Scientist: The target is an OmpA-like domain-containing protein from Alphaproteobacteria: MRVNFAFDSAAIALDQKPALRQLCRIMEEMDIKLVRVIGHTDAVGGAAYNQQLSMLRAKEVTRFFADECHIALERLEAVGVGEQFLLNSGNPKADENRRVEFQAVS

The starting antibody Fv is: VH: QVQLVQSGAEVKKPGSSVKVSCKASGYALELYATHWVRQAPGQGLEWIGWIHSRLGITEYNEKFKGKATITADESTNTAYMELSSLRSEDTAVYYCARGDGGKVFAYWGQGTLVTVSS VL: DIQMTQSPSTLSASVGDRVTITCRSSQSLDDDDDNDFFEWYQQKPGKAPKLLIYKVSNLESGVPARFSGSGSGTEFTLTISSLQPDDFATYYCFQLDDTTYTFGQGTKVEVK

Structure prediction before any mutation:
């Protein structure tokens, strides 16, 4: 499951919110204790900036879960990894690299 | 819908300063980078810098360091650019702009003419 | 320190002509083909620039299909297959290479 982002943006696009709401229902039904929310960037821009942007992306998704789904914050771990783990390493500037991914940790 | 509306034209004397505003509507300004671009009369476009206000990060074209100061106010959803120690060569139209998708400057303000004359 | 040079600086053309504008960069873009941040803008007097092409060859929504972009490395082109009256304007190339934002100097397309 991935949420994609525009260049230099941490805003959750309106058309991606339904998929996030569905994930909230799955988390409730499956009683998942901890989800890691992992933010990523493409390879454009400075590494320090991209580290911070990736964390902000993760935090905005975490805030969506807390606000819309009432998921307790202690069940959510925001992590930003900048450009360190490209989805498409063959195309470092591709739009698909700008994303948030989810990892069940329980 | 995304819209950027800039403050009106300014006429300034050399040595003074000016602060141009760029009010965003249809989105939360603090979650995007906002850029400033200038165009001197009869000349091309020059990138000045950008701000990502939620992150508290600004970047400037080296040419404009010490001349331009870019800020934003989340409560009014407005970005600002202040030009200090104005000179006649600072006469230009100044634009704010925002990216979208894979685009660096998808949305532009209407531009603000700053005229510096004695 | 990156320079973007457009050619020609001014182009006289008639409605129906094929128009080609070339943008040459002093440094090669870090090659990612159609994922490179290279854009073309149209500007008319008194108006803000308008995005035509992004990521080298992608046509912006609402832009007529007669516009196309191509290129890689140091050389990029904007082509107008059949010039229309609305296309008389100034055109700018732009690239973002890592943290460096650079515009070309512009090409004015005017009535012959």
């Amino acid at each position: 499951m991935r949420v994609n982002f525009a260049f230099d943006s941490a805003a959750i696009a309106l058309d991606q919110k339904p998929a996030l709401r569905q994930l909230c229902r799955i988390m409730e039904e499956m009683d998942i204790k901890l989800v890691r929310v992992i933010g990523h960037t493409d390879a454009v821009g400075g590494a320090a900036y991209n580290q911070q942007l990736s964390m902000l992306r993760a935090k905005e998704v975490t805030r969506f879960f807390a606000d819309e789904c009432h998921i307790a914050l202690e069940r959510l771990e925001a992590v930003g990894v900048g450009e360190q783990f490209l989805l498409n390493s063959g195309n470092p500037k591709a739009d698909e690299n700008r994303r948030v991914e989810f990892q069940a940790v329980s | 819908q995304v819209q950027l509306v800039q403050s009106g034209a300014e006429v300034k004397k050399p040595g003074s300063s000016v602060k141009v505003s760029c009010k965003a509507s249809g989105y939360a300004l603090e979650l995007y980078a906002t850029h400033w671009v200038r165009q001197a009369p009869g000349q091309g476009l020059e990138w000045i810098g950008w701000i990502h206000s939620r992150l508290g990060i600004t970047e400037y074209n080296e040419k404009f360091k010490g001349k331009a100061t870019i800020t934003a106010d989340e409560s009014t959803n407005t970005a600002y650019m202040e030009l200090s120690s104005l000179r006649s060569e600072d006469t230009a139209v100044y634009y704010c702009a925002r990216g979208d998708g894979g685009k660096v400057f998808a949305y532009w303000g209407q531009g603000t003419l700053v005229t510096v004359s004695s | 320190d990156i320079q973007m040079t457009q050619s020609p600086s001014t182009l006289s053309a008639s409605v129906g002509d094929r128009v080609t504008i070339t943008c040459r960069s002093s440094q090669s873009l870090d090659d990612d083909d159609d994922n490179d941040f290279f854009e073309w803008y149209q500007q008319k007097p008194g108006k803000a620039p308008k995005l035509l092409i992004y990521k080298v060859s992608n046509l912006e929504s609402g832009v007529p299909a007669r516009f196309s972009g191509s290129g890689s490395g140091t050389e990029f082109t904007l082509t107008i297959s059949s010039l229309q009256p609305d296309d008389f304007a100034t055109y700018y190339c732009f690239q973002l290479d890592d943290t460096t934002y650079t515009f070309g100097q512009g090409t004015k397309v005017e009535v012959k």

Where does it sit?

Colleague: The heavy chain meets the target's F7–A11 loop and the helix running from Y49 to R63. The light chain covers V44, G45 and the N91–R98 stretch. H: and L: mark antibody residues, numbered sequentially along each chain; unprefixed residues are the target's. Every structure and every shift in binding here is a computed prediction, unchecked by experiment.

Scientist: What does H:Y32->H / L:N58->R do?

Colleague: It comes out ahead in the prediction and becomes the incumbent. Histidine keeps the tyrosine's contact with S9 and A11 and adds a hydrogen bond to S9. Arginine forms a salt bridge with D95, where asparagine made no lasting contact. Either could account for the gain.

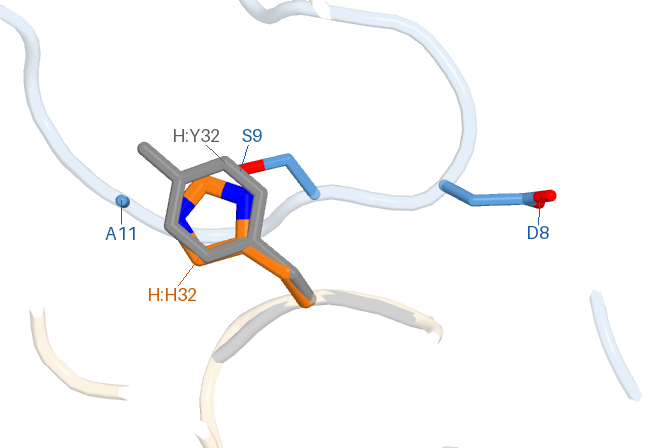
H:Y32->H beside D8, S9 and A11, with the old side chain gray, the new one orange and target residues blue. The close-ups each come from a single predicted structure, whose polar contacts are dashed; the description keeps to bonds found in a majority of the models.

Scientist: And H:G102->F / L:L29->M?

Colleague: It ranks far lower. H:G102 only grazes D95 and R98, and L:L29 grazes K93. The variant cannot be placed reliably, so contacts offer no explanation, though a ring may not fit where glycine sits.

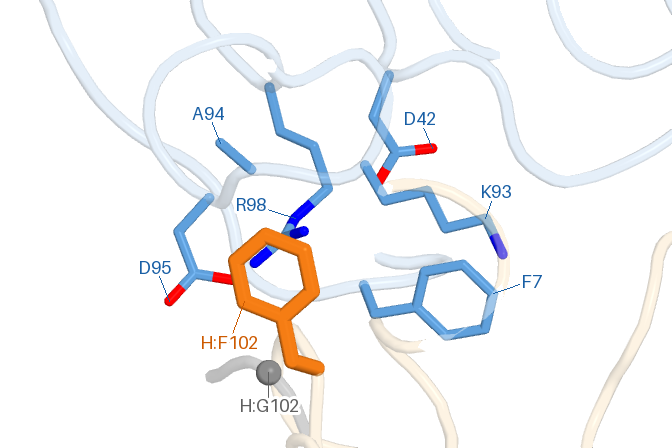
H:G102->F, laid onto the earlier pose, near F7, D95 and R98.

Scientist: What about H:A33->K?

Colleague: Predicted affinity rises, making this the incumbent. Lysine retains alanine's backbone hydrogen bond with D8, adds a salt bridge to that aspartate and lies against Y49. A long, positive side chain seems to suit both neighbours, outweighing a few contacts lost elsewhere.

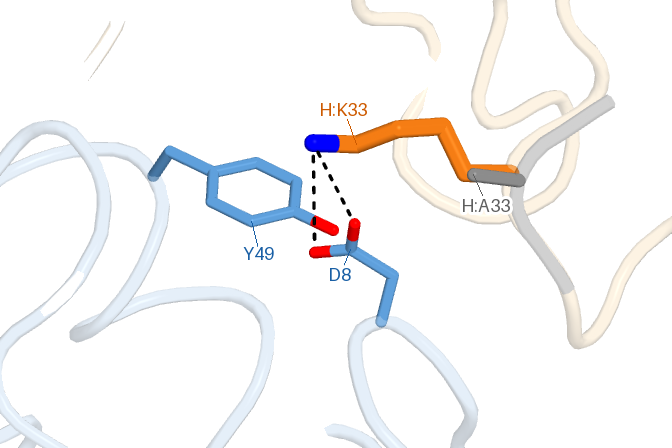
H:A33->K with D8 and Y49.

Scientist: How does L:N35->K / L:K55->P fare?

Colleague: It is far inferior by the score. L:N35 rests against K93 and A94, while L:K55 bonds to the K93 backbone and pairs with D95. Neither replacement holds a contact, and L:D30 and L:D32 lose hydrogen bonds too. The light chain's grip on this loop appears to loosen broadly.

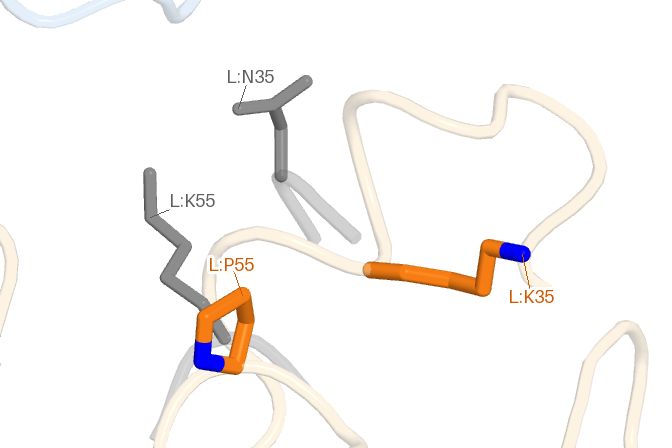
L:N35->K / L:K55->P, with the old binder laid onto the new pose and no target residue near enough to draw.

Scientist: Then H:L31->P?

Colleague: Predicted affinity falls sharply. Leucine touches A10, A11 and E60 and makes a backbone hydrogen bond with A10. Proline, which has no amide hydrogen and restricts the backbone, keeps none of this. H:H32 and H:K33 also lose their hydrogen bonds to S9 and D8, suggesting that the loop shifts.

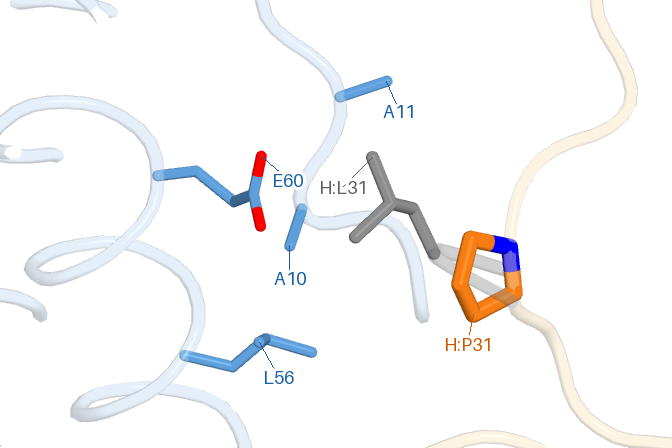
H:L31->P with A10, A11, L56 and E60.

Scientist: What happens with H:R54->K / L:D36->N?

Colleague: That design ranks lower. Lysine still touches L56 and sits near the like-charged R63, but loses arginine's salt bridge to E60, perhaps because it is shorter. Asparagine gives up aspartate's bridge to K93. Either loss could matter.

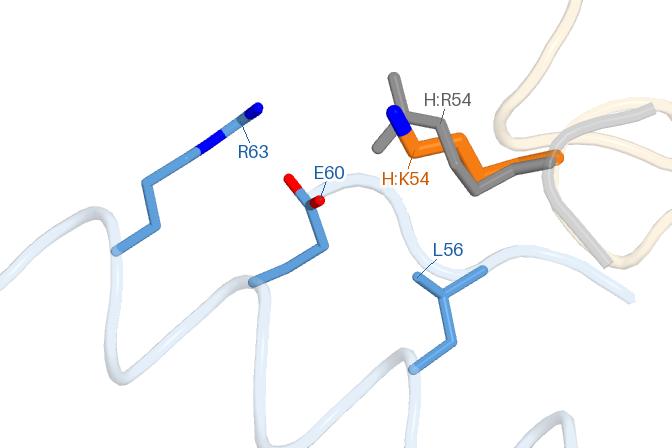
H:R54->K with L56, E60 and R63.

Scientist: And H:K33->E?

Colleague: It comes out far behind in the prediction. The backbone bond with D8 survives, and glutamate hydrogen-bonds to Y49, but the salt bridge gives way to neighbouring negative charges. Together with the alanine result, this suggests that D8 favors a positive partner.

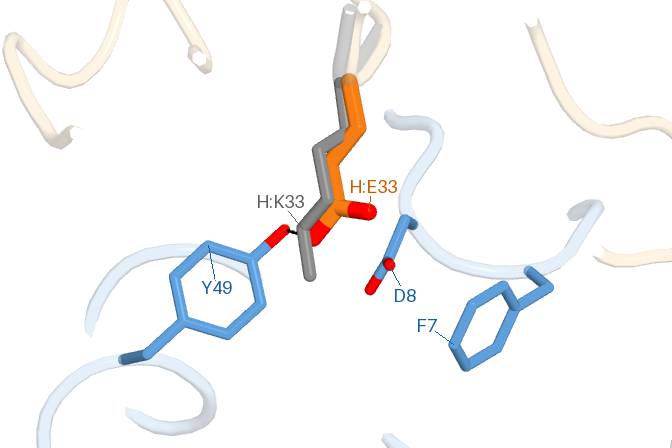
H:K33->E with F7, D8 and Y49.

Scientist: How about H:L31->G / L:F37->Y?

Colleague: It ranks much lower. Tyrosine keeps phenylalanine's contact with F7 and V44, touches K93 and adds hydrogen bonds to D42 and R98. Glycine, however, loses leucine's packing and the A10 bond, and H:K33 loses its backbone bond with D8. I suspect the glycine, but tyrosine's own effect is not isolated.

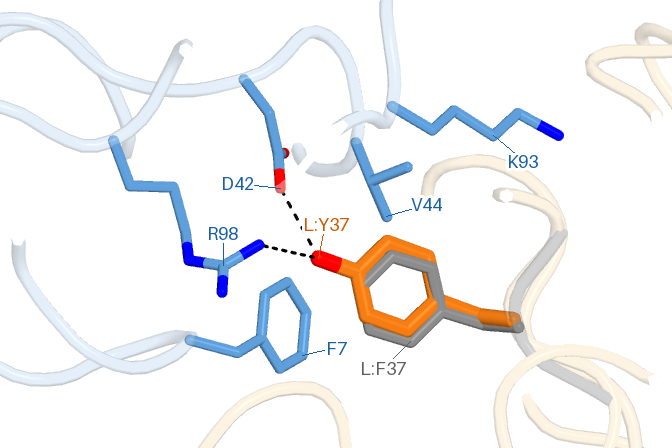
L:F37->Y with F7, D42, V44, K93 and R98.

Scientist: What does H:H52->F / H:K103->S give?

Colleague: A design that is superior by the score and takes over as the incumbent. Histidine touches only Y49, whereas phenylalanine also reaches L53 and L56, a greasy helix face suited to a nonpolar ring. H:103 just brushes F7 as either lysine or serine. The contacts point to phenylalanine, although the mutations come together.

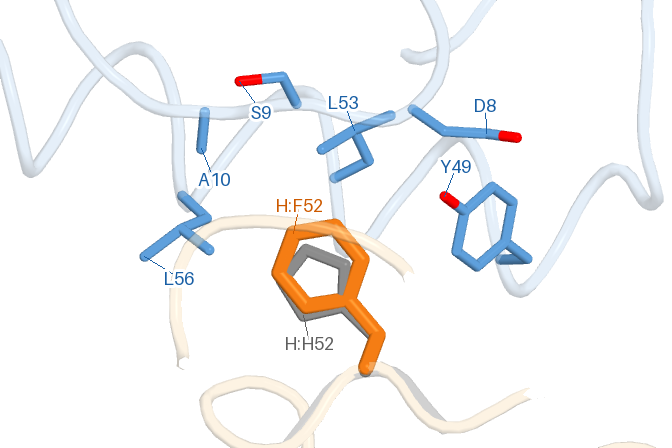
H:H52->F with Y49, L53 and L56.

Scientist: And H:F52->I / H:G101->D?

Colleague: Predicted affinity falls. Isoleucine only skims the helix that the ring covers, and H:L55 loses Y49 and L53. Aspartate preserves glycine's backbone bonds to F7 and R98 but brings a negative charge near D95. Poorer packing and repulsion may both contribute.

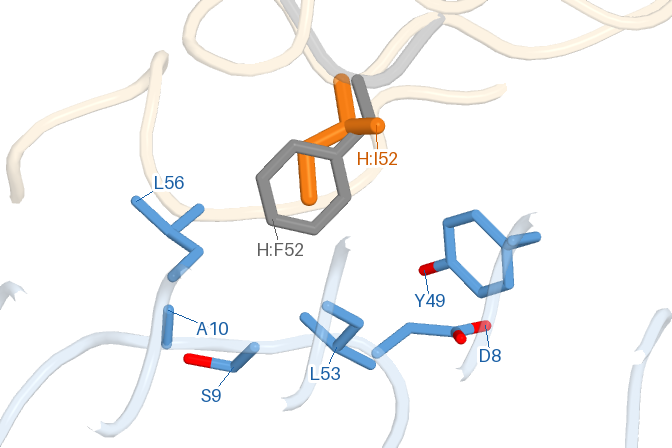
H:F52->I with Y49, L53 and L56.

Scientist: What about H:K33->I / H:G102->K?

Colleague: It is inferior by the score, by a wide margin. Isoleucine keeps the backbone bond and touches D8 and Y49, but cannot form the salt bridge. Lysine loses glycine's faint contacts, and L:R58 parts from D95. Both designs that enlarge H:G102 fare badly, though each carries another mutation.

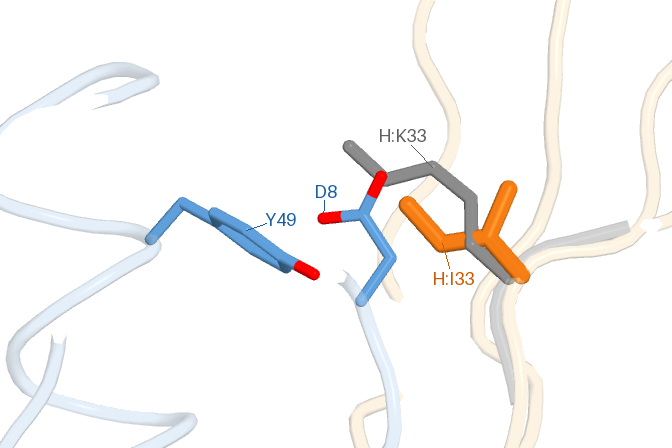
H:K33->I with D8 and Y49.

Scientist: Then H:L31->N / L:R58->K?

Colleague: It comes out behind in the prediction. Asparagine keeps the backbone bond and the contact with A10 and A11, but not leucine's contact with E60. Lysine bridges to D95 as arginine does. The visible change is small, so the contacts explain this only partly.

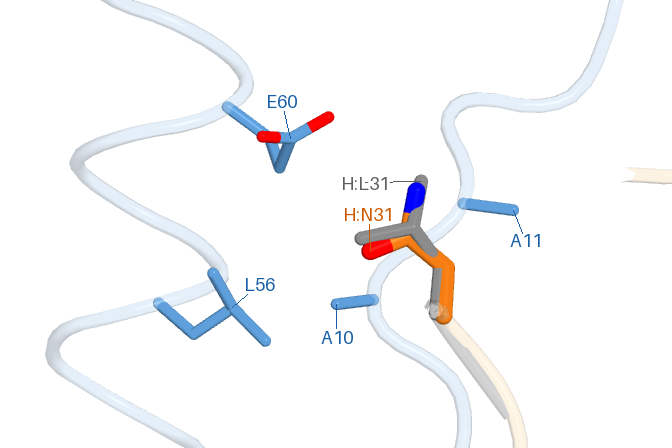
H:L31->N with A10, A11, L56 and E60.

Scientist: How does H:L55->Y do?

Colleague: Predicted affinity falls steeply. Leucine nestles among Y49, Q52, L53 and L56, while tyrosine retains only Q52 and L56. The larger, flat ring probably cannot settle into the same space.

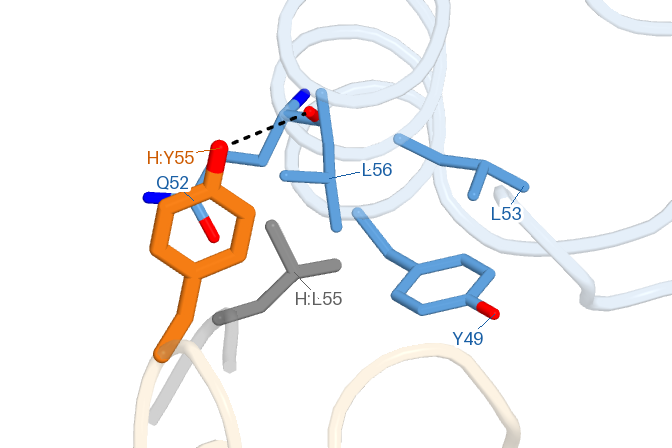
H:L55->Y with Y49, Q52, L53 and L56.

Scientist: And L:D32->N / L:D36->N?

Colleague: It ranks about level, so the incumbent stays. L:32 loses its hydrogen bonds and packing with N91 and K93, and L:36 trades its K93 salt bridge for a hydrogen bond. These charges seem dispensable, perhaps because solvent competes for them. That also hints that H:R54->K is the costlier mutation in the earlier pairing with L:D36->N.

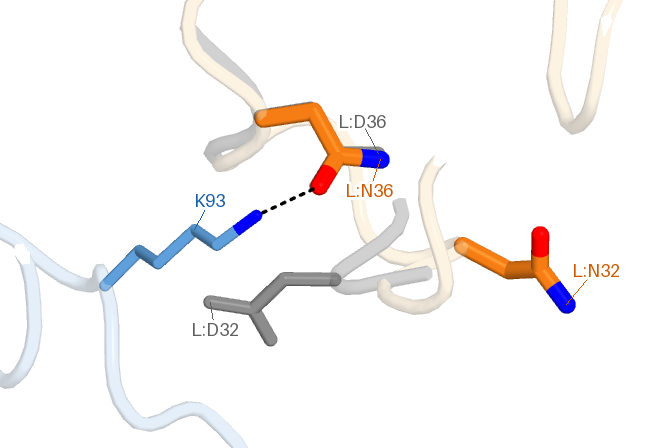
L:D32->N / L:D36->N near K93, with the old binder laid onto the new pose.

Scientist: What about H:F52->Y / H:D100->L?

Colleague: It ranks lower. Tyrosine keeps the helix contacts and adds a hydrogen bond to the A10 backbone. Leucine loses aspartate's slight touch on A6, and neighbouring H:G101 loses its bond to R98. A disturbed CDR-H3 loop could outweigh the new bond, but neither mutation is isolated.

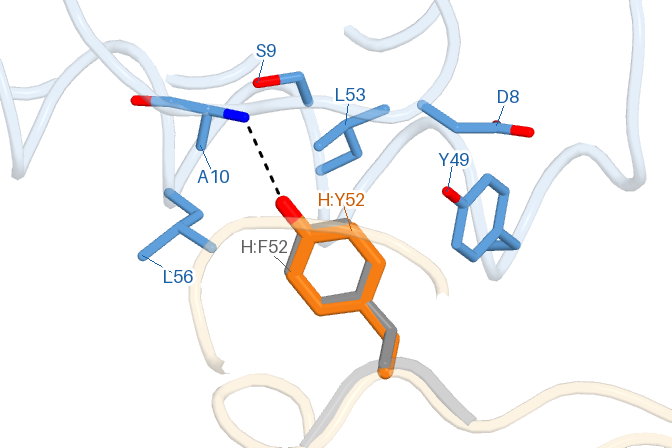
H:F52->Y with A10, Y49, L53 and L56.

Scientist: Which design is best overall?

Colleague: The one carrying H:Y32->H / H:A33->K / H:H52->F / H:K103->S / L:N58->R. It ranks far higher than the start, with a confidently predicted interface: VH: QVQLVQSGAEVKKPGSSVKVSCKASGYALELHKTHWVRQAPGQGLEWIGWIFSRLGITEYNEKFKGKATITADESTNTAYMELSSLRSEDTAVYYCARGDGGSVFAYWGQGTLVTVSS VL: DIQMTQSPSTLSASVGDRVTITCRSSQSLDDDDDNDFFEWYQQKPGKAPKLLIYKVSRLESGVPARFSGSGSGTEFTLTISSLQPDDFATYYCFQLDDTTYTFGQGTKVEVK

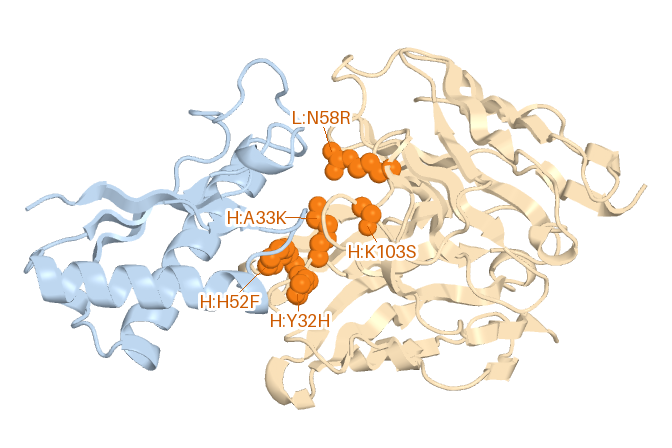
The final complex, with the target pale blue, the binder pale orange and side chains that differ from the start as orange spheres.

Scientist: So what does this target want from a binder?

Colleague: The predictions favor a CDR-H1 that hydrogen-bonds along D8–A10, with leucine at H:31, histidine at H:32 and a positive lysine at H:33. On the helix, they favor phenylalanine at H:52 and leucine at H:55 against Y49, L53 and L56, plus arginine at H:54 for E60. They also favor positive side chains at L:55 and L:58 facing D95, while the charges at L:32 and L:36 appear optional.

They disfavor proline at H:31, an acid at H:33 and tyrosine at H:55. On the less certain evidence of paired mutations, they also argue against glycine at H:31, proline at L:55 and replacing the glycines at H:101 and H:102.